User: The target is the PoNi-like cognate immunity protein from Bacillales.

Target sequence: MRDKLKDREYFDGYIDYQNQRIDKFEGLLEQLINEKGTEFKGVRTGKLSLVNFYLDKMNALYSLGAPVKEIKQLFPKIIQYFTDIWNKEGSYSNLLKIMSLAILFNISKGQLKGLLDLIKKEQLNDKLIDFLVQYIDSDWENNGSEYLFSNPYGYVQNIIEAENQNTALELLKVYLEKEWYKGHNDTGWYESHKGNKDIYSGYWSYESGAVAKILRLDDTQLREVPYYPYDLVHFEE

Starting binder: SLIFMLKELKKLLQEGDLKEALILFFDIMDEIQEEPASTRGGRYDFFDDDDDDDDVEDIVDALIDEFEDVYDEVKENN

Computed backbone of the complex, before any changes:
Amino acid sequence: MRDKLKDREYFDGYIDYQNQRIDKFEGLLEQLINEKGTEFKGVRTGKLSLVNFYLDKMNALYSLGAPVKEIKQLFPKIIQYFTDIWNKEGSYSNLLKIMSLAILFNISKGQLKGLLDLIKKEQLNDKLIDFLVQYIDSDWENNGSEYLFSNPYGYVQNIIEAENQNTALELLKVYLEKEWYKGHNDTGWYESHKGNKDIYSGYWSYESGAVAKILRLDDTQLREVPYYPYDLVHFEE
Amino acid sequence: SLIFMLKELKKLLQEGDLKEALILFFDIMDEIQEEPASTRGGRYDFFDDDDDDDDVEDIVDALIDEFEDVYDEVKENN
Repeated sequence: MRDKLKDREYFDGYIDYQNQRIDKFEGLLEQLINEKGTEFKGVRTGKLSLVNFYLDKMNALYSLGAPVKEIKQLFPKIIQYFTDIWNKEGSYSNLLKIMSLAILFNISKGQLKGLLDLIKKEQLNDKLIDFLVQYIDSDWENNGSEYLFSNPYGYVQNIIEAENQNTALELLKVYLEKEWYKGHNDTGWYESHKGNKDIYSGYWSYESGAVAKILRLDDTQLREVPYYPYDLVHFEE
Repeated sequence: SLIFMLKELKKLLQEGDLKEALILFFDIMDEIQEEPASTRGGRYDFFDDDDDDDDVEDIVDALIDEFEDVYDEVKENN
């Protein structure tokens, strides 16, 4: 178990529910495509829902302690659905999570080509996303001029610009302990571990893991720091 | 408006109008998932205010479950 707030029975039930919901929605989506074609507006809505369900499932699997290699097997489907529906007016949080996970799973530029083409075409203009993409695609020329959601992601600039690894590590730890959670207080998942409904899937800062990996930080001291996805950072094929 | 759409979905399922029910189901999902340009985090941030919104969410969940059961049953028999 990687999560410390809920037990195994909670996550087993959560994942069973998500599996059932994903299976039902994929079946319904396939029938909708057969009846109305791939360009019908409801198809986009269905794919959008499935991206969220798959990301919630991945989050819960990580929280449960599932092997990272098994969690990675879900990622191609997520890329496919997300690439079909994303534009720059869409979910920033899902884009950040997917780009961060792409780095952590060692996904190639070729496997992300469709999504990278969309990010370039839409001219997103975000410093954090461009930083992540440049790691995957060394020919990436975009340099964002701003952080679209500076609270909390603007703090990452301090980490990237740190003059040495020890300073970067200290700033990343501050980001995780002091900025990350409270900087998400406008999300539907904030405080979800406290509610009556079983909607909590885990609190994980995948971008913190991606930044640590890109900067090649010795992250031993972060292993027990809240929200830090240590096993993803150390994932090897 | 959402309550009206949910009542219409139930009627279509009870009458066995599966193609129209399927189309309406995804229209309801689109209505729930309204994408504000500034929202970074949650497409399922239903009803960002007060406790009153919980009743609508519970109705939606119940109808989604009923929809899938009735839809599968009618499809199997036809």

Model: Nothing here is measured; every structure and outcome is a computed prediction.

User: The first step makes D50G in a binder loop, plus D54K and D72E in helix 3. The starting binder has no reliable placement, so the old contacts are unknown. Is this variant predicted to bind worse?

Model: No, it is predicted to bind better, and it becomes the current lead. K54 lies against target I199, while G50 and E72 find no consistent partner. Lysine's long carbon chain may suit that isoleucine, but the three changes arrive together, so none can be credited alone.

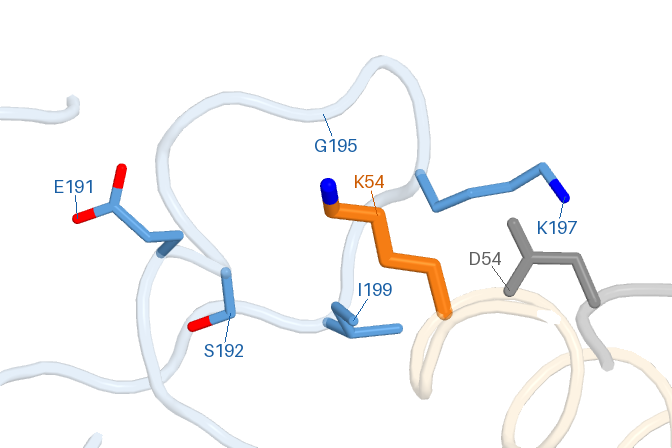
D54K near target E191, S192, K197 and I199, with the old binder overlaid on the new pose, the old side chain gray, the new one orange and target residues blue. Only one of the repeated predictions is pictured each time, with dashes for its possible hydrogen bonds; the text goes by what most predictions agree on, which may be fewer bonds.

User: Binder M29, in helix 2, rests against target F25. With M29L, how would the binder fare relative to the current lead?

Model: Likely better, so L29 is carried forward. It touches the same ring, and a less flexible hydrophobic side chain may fit there more snugly. Elsewhere, binder D65 gains a hydrogen bond to target Y17, and binder E68 one to the backbone of target F25. Binder E57 loses its salt bridge to target R21, and some hydrophobic contacts along helix 2 lapse.

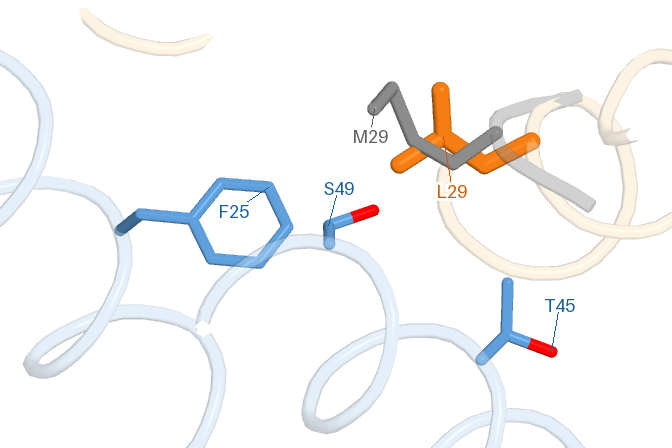
M29L with target F25, T45 and S49.

User: Binder Y71, in helix 3, leans on target L28. What is Y71F likely to do to binding?

Model: Likely diminish it greatly, so Y71 stays. The variant can no longer be placed with confidence. Only a hydroxyl is removed, and it has no hydrogen bond to the target in this design, so the contacts don't explain the drop.

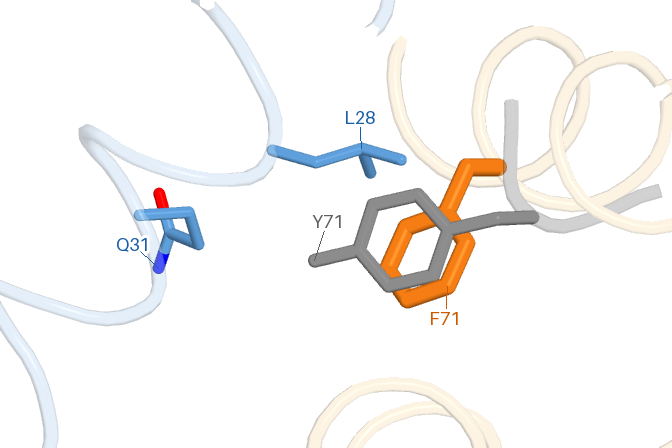
Y71F beside target L28 and Q31, with the variant overlaid on the earlier design's pose.

User: Binder D30, in helix 2, forms a salt bridge with target K41 and both touches and hydrogen-bonds to target T45. Would D30N be worth keeping?

Model: Not especially; predicted binding hardly changes, and D30 stays. Asparagine keeps the T45 contacts but loses the salt bridge, which suggests that the charge contributes little.

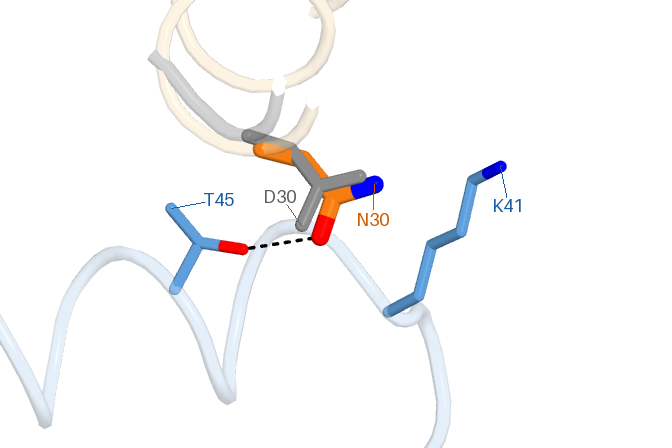
D30N with target K41 and T45.

User: Binder R40, in a loop, touches target Y92, F149 and Y153 and forms a salt bridge with D186. It hydrogen-bonds to the target backbone at N151 and G183, and its own backbone pairs with that of Y92 and S93. Would R40E make binding stronger?

Model: No, it is predicted to weaken sharply, so R40 stays. E40 only grazes target F149, the pose shifts, and binder D65 and E68 lose their hydrogen bonds to the target. The aspartate, backbone oxygens and aromatic rings here probably favor a long, positive side chain, while glutamate is shorter and would repel D186.

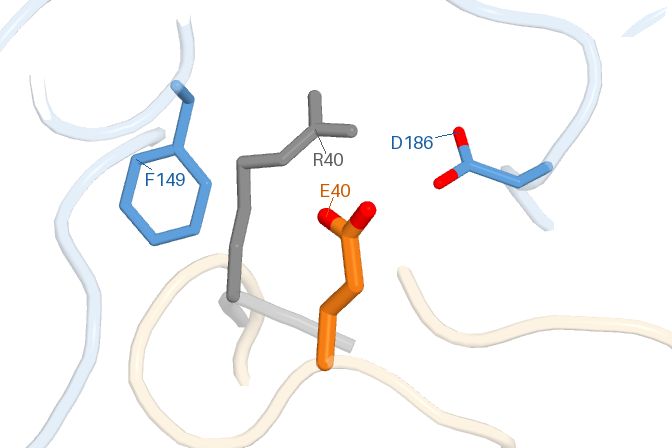
R40E near target F149 and D186, with the old binder overlaid on the new pose.

User: Binder E68, in helix 3, lies against target K24 and hydrogen-bonds to the backbone of target F25. Does E68I do anything to binding?

Model: Yes, it is predicted to strengthen it, and this variant becomes the current lead. I68 still touches K24, plausibly suiting the hydrocarbon part of that lysine, though the hydrogen bond is gone. Binder Y71 gains a hydrogen bond to target Q31 and binder Q33 meets target T45, while binder D69 loses its salt bridge to K24.

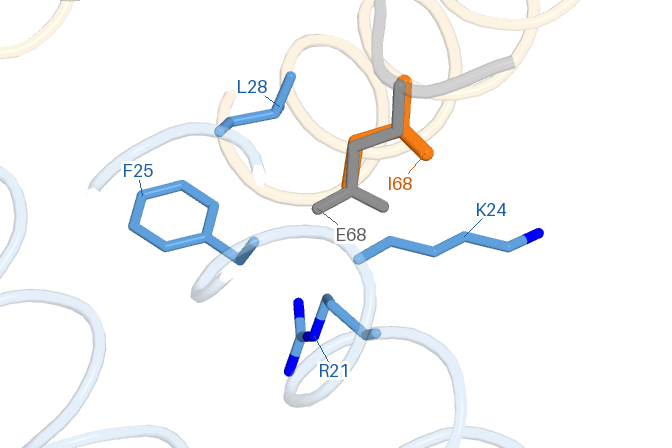
E68I with target R21, K24, F25 and L28.

User: Next come I23M, D53S and F67M. Binder I23, in helix 2, touches target K36 and F40. In helix 3, D53 brushes target D186 and F67 rests on target L28. Is this variant predicted to bind worse than the current lead?

Model: Yes, much worse, and all three changes are dropped. M23 keeps K36 but loses F40, M67 has no lasting contact, and S53 hydrogen-bonds to the backbone of target T187. New contacts elsewhere, including a salt bridge from binder D58 to target K197, don't compensate. Lost hydrophobic packing is a plausible cause, but the blame can't be divided.

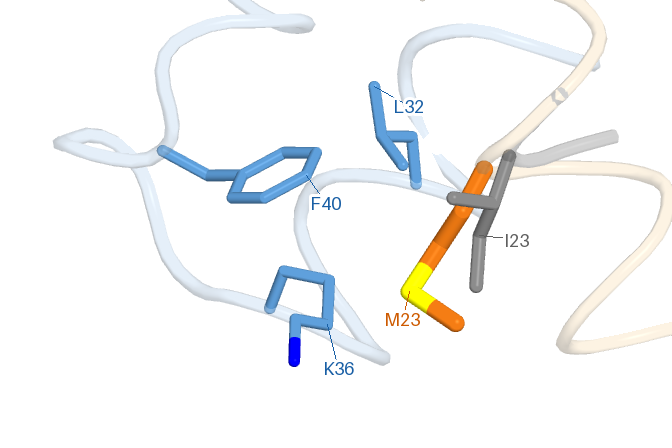
I23M with target L32, K36 and F40.

User: Binder E35, in a loop, skims target R44, L48 and E89 to S91. In helix 3, D61 forms a salt bridge with target R21, and I64 touches target F25 and F53. How would the binder fare with E35D, D61N and I64L?

Model: Likely on par with the current lead, which stands. D35 forms a salt bridge with target R44, touches L48 and hydrogen-bonds to the backbone of S91. N61 holds R21 by a hydrogen bond instead, and L64 keeps only F53. Binder E57 also leaves target G188 and sits near the like-charged target D56. Gains and losses may cancel.

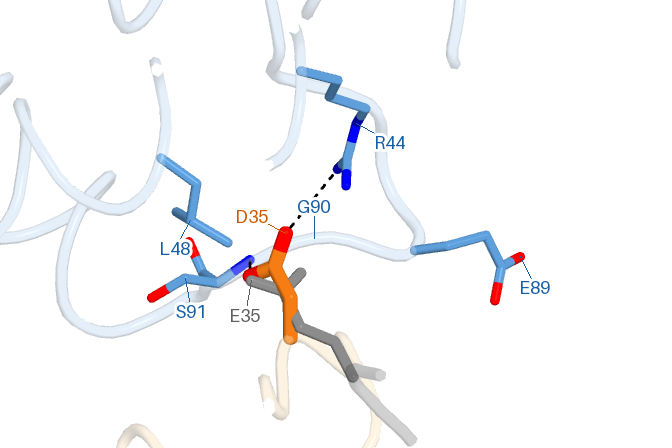
E35D with target R44, L48, E89, G90 and S91.

User: Binder E35 still has only those glancing contacts. What is E35N alone likely to do?

Model: Likely nothing, so E35 stays. N35 has no persistent contact with the target, suggesting that the interface depends little on this side chain or its charge.

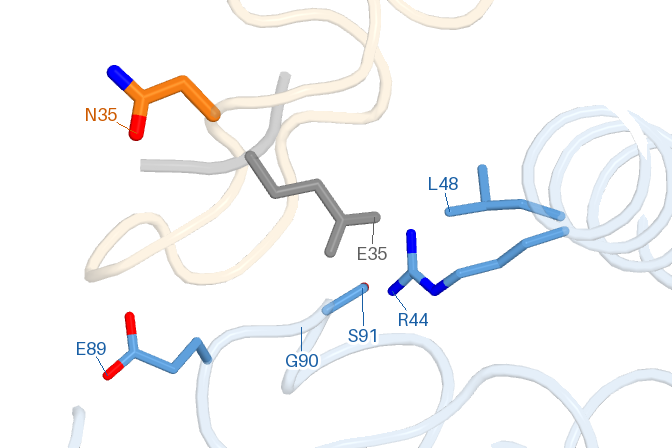
E35N with target R44, L48, E89, G90 and S91.

User: In binder helix 3, D53 brushes target D186, D58 touches target K197, and D61 pairs with target R21. Would D53Q, D58V and D61Q be worth keeping?

Model: Yes, predicted binding improves, and all three join the current lead. Q53 rests on target T187, V58 on K197 and I199, and Q61 on Y17, giving up the salt bridge. Binder K54 also reaches target E191, while binder Q33 leaves target T45. Valine may suit the nonpolar I199, and shedding negative charge may help near D186 and E191, but no change is isolated.

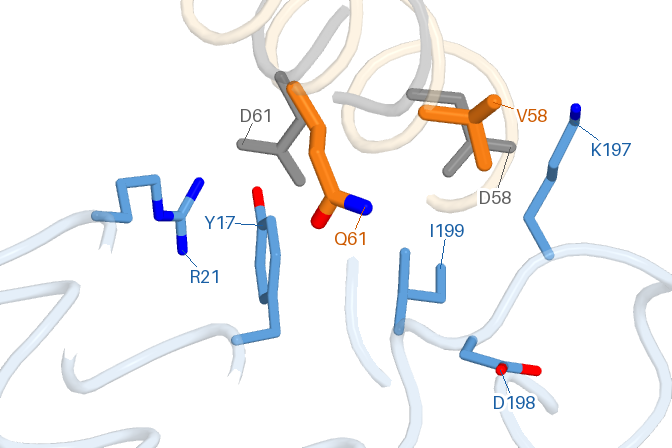
D61Q and D58V with target Y17, R21, K197, D198 and I199.

User: Binder F26, in helix 2, nestles among target F25, L28, L32, G42 and G46. Binder R43, in a loop, touches target N52 and forms a salt bridge with D56. Binder K54 lies along target E191, S192 and I199. Would F26Q, R43M and K54Y make binding stronger?

Model: No, it is predicted to weaken greatly, with no dependable placement left, so none is kept. The set puts a polar group into a hydrophobic patch and removes positive charges beside acidic target residues. Any of these could be responsible.

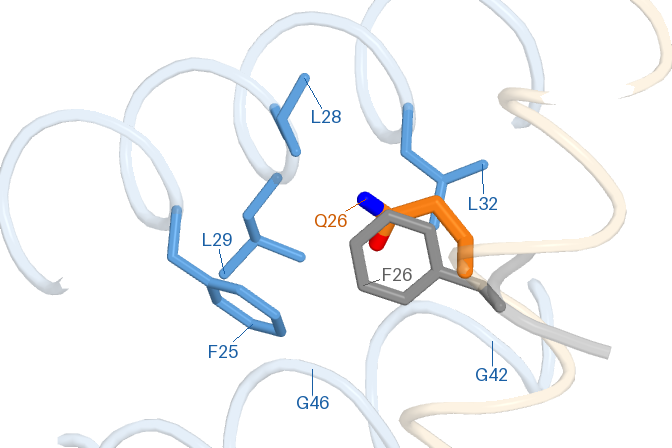
F26Q near target F25, L28, L32, G42 and G46, with the variant overlaid on the earlier design's pose.

User: Binder Q61 rests on target Y17. Does Q61N do anything to binding?

Model: Not really; it is predicted to be neutral, and Q61 stays. The shorter amide hydrogen-bonds to target R21 instead, apparently an even trade.

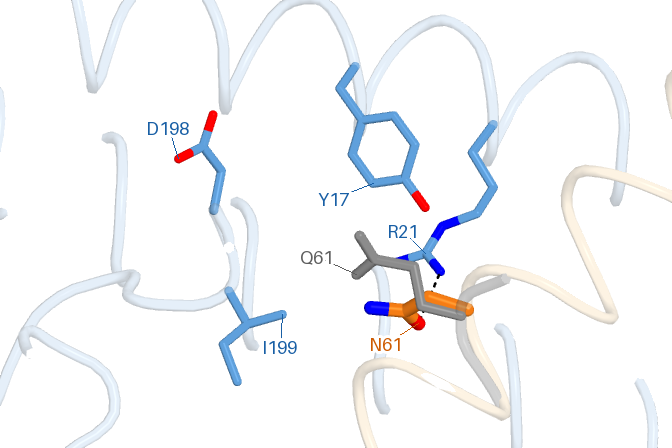
Q61N with target Y17, R21, D198 and I199.

User: Now take R40K, Q61R and K75R. Binder R40 touches target F149 and Y153, pairs with D186 and hydrogen-bonds to S93, N151 and G183. In helix 3, Q61 touches target Y17 and K75 grazes target Q31. Is this variant predicted to bind worse?

Model: No, it is predicted to be equivalent, so the current lead stands. K40 keeps the salt bridge, the aromatic contacts and most of the hydrogen bonding, and adds target P152. R61 keeps Y17 and reaches target I199 and the backbone of D198, while R75 still only grazes Q31. Set beside R40E, this suggests that position 40 needs a long, positive side chain, though the accompanying changes could mask a cost of lysine.

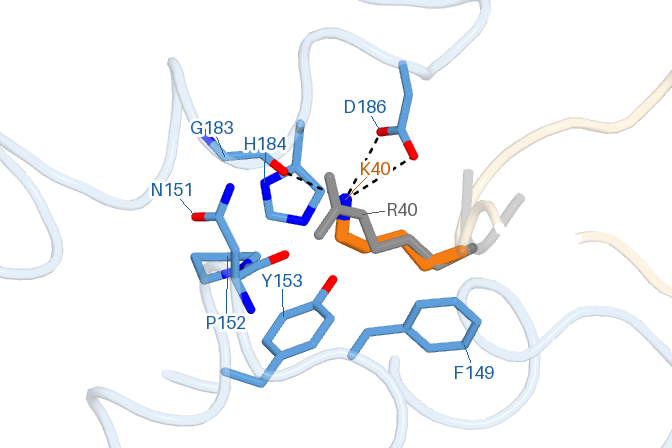
R40K with target F149, N151, P152, Y153, G183 and D186.

User: Binder G41, in the loop, lightly contacts target S93 and D186 to G188. How would the binder fare with G41F?

Model: Likely on par with the current lead, so G41 stays. The ring settles against target S93, Y153, H184, D186 and T187. That surface is largely polar, which may be why the added contact brings no predicted gain.

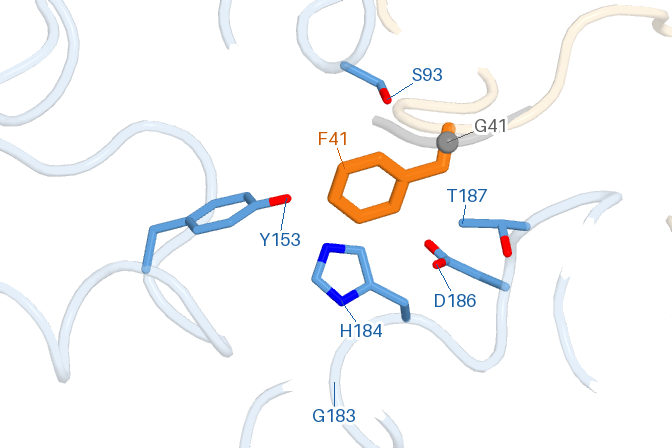
G41F with target S93, Y153, H184, D186 and T187.

User: Binder Y71 now hydrogen-bonds to target Q31 as well as touching L28. What is Y71F likely to do in this background?

Model: Likely nothing, and Y71 stays. F71 keeps L28 and loses the bond to Q31, while the backbone of binder R40 loses a hydrogen bond to target S93. Since the same change is so damaging earlier, its effect seems to depend on the rest of the binder. Perhaps the intervening changes make the pose less fragile.

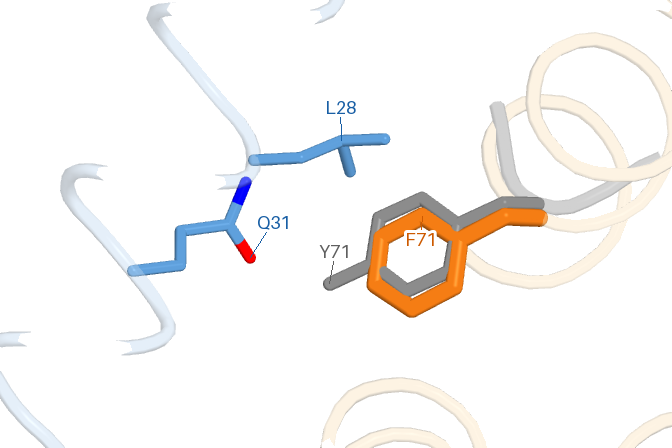
Y71F with target L28 and Q31.

User: Which design is best overall, and what does this target want?

Model: The best carries M29L, D50G, D53Q, D54K, D58V, D61Q, E68I and D72E. It has a confidently modelled interface and is predicted to bind far better than the start.

Final binder: SLIFMLKELKKLLQEGDLKEALILFFDILDEIQEEPASTRGGRYDFFDDGDDQKDVEVIVQALIDEFIDVYEEVKENN

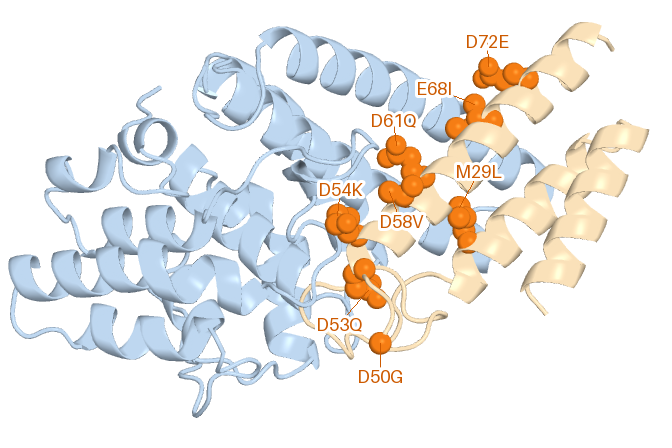
The whole final complex, with the target pale blue, the binder pale orange and the side chains that differ from the start as orange spheres.

The predictions favor a hydrophobic face across binder helices 2 and 3. Binder L22, F25, F26, L29, I64, F67 and Y71 cover target F25, L28, L32 and F53, with I23 against target F40. Single changes support leucine over methionine at 29, and isoleucine over glutamate at 68, beside target K24.

They also favor a long, positive side chain at binder 40, between target D186, F149 and Y153. Binder R43 pairs with target D56, and K54 and V58 lie against target I199, with neutral Q53 nearby, though these positions are only changed in groups. Binder positions 30, 35, 41 and 61 appear tolerant, and extra contacts there need not improve predicted binding.

The predictions argue against a negative charge at binder 40, and against the combinations that replace I23 and F67, or F26, R43 and K54. Tyrosine is the safer choice at 71, where phenylalanine is tolerated only in the later background.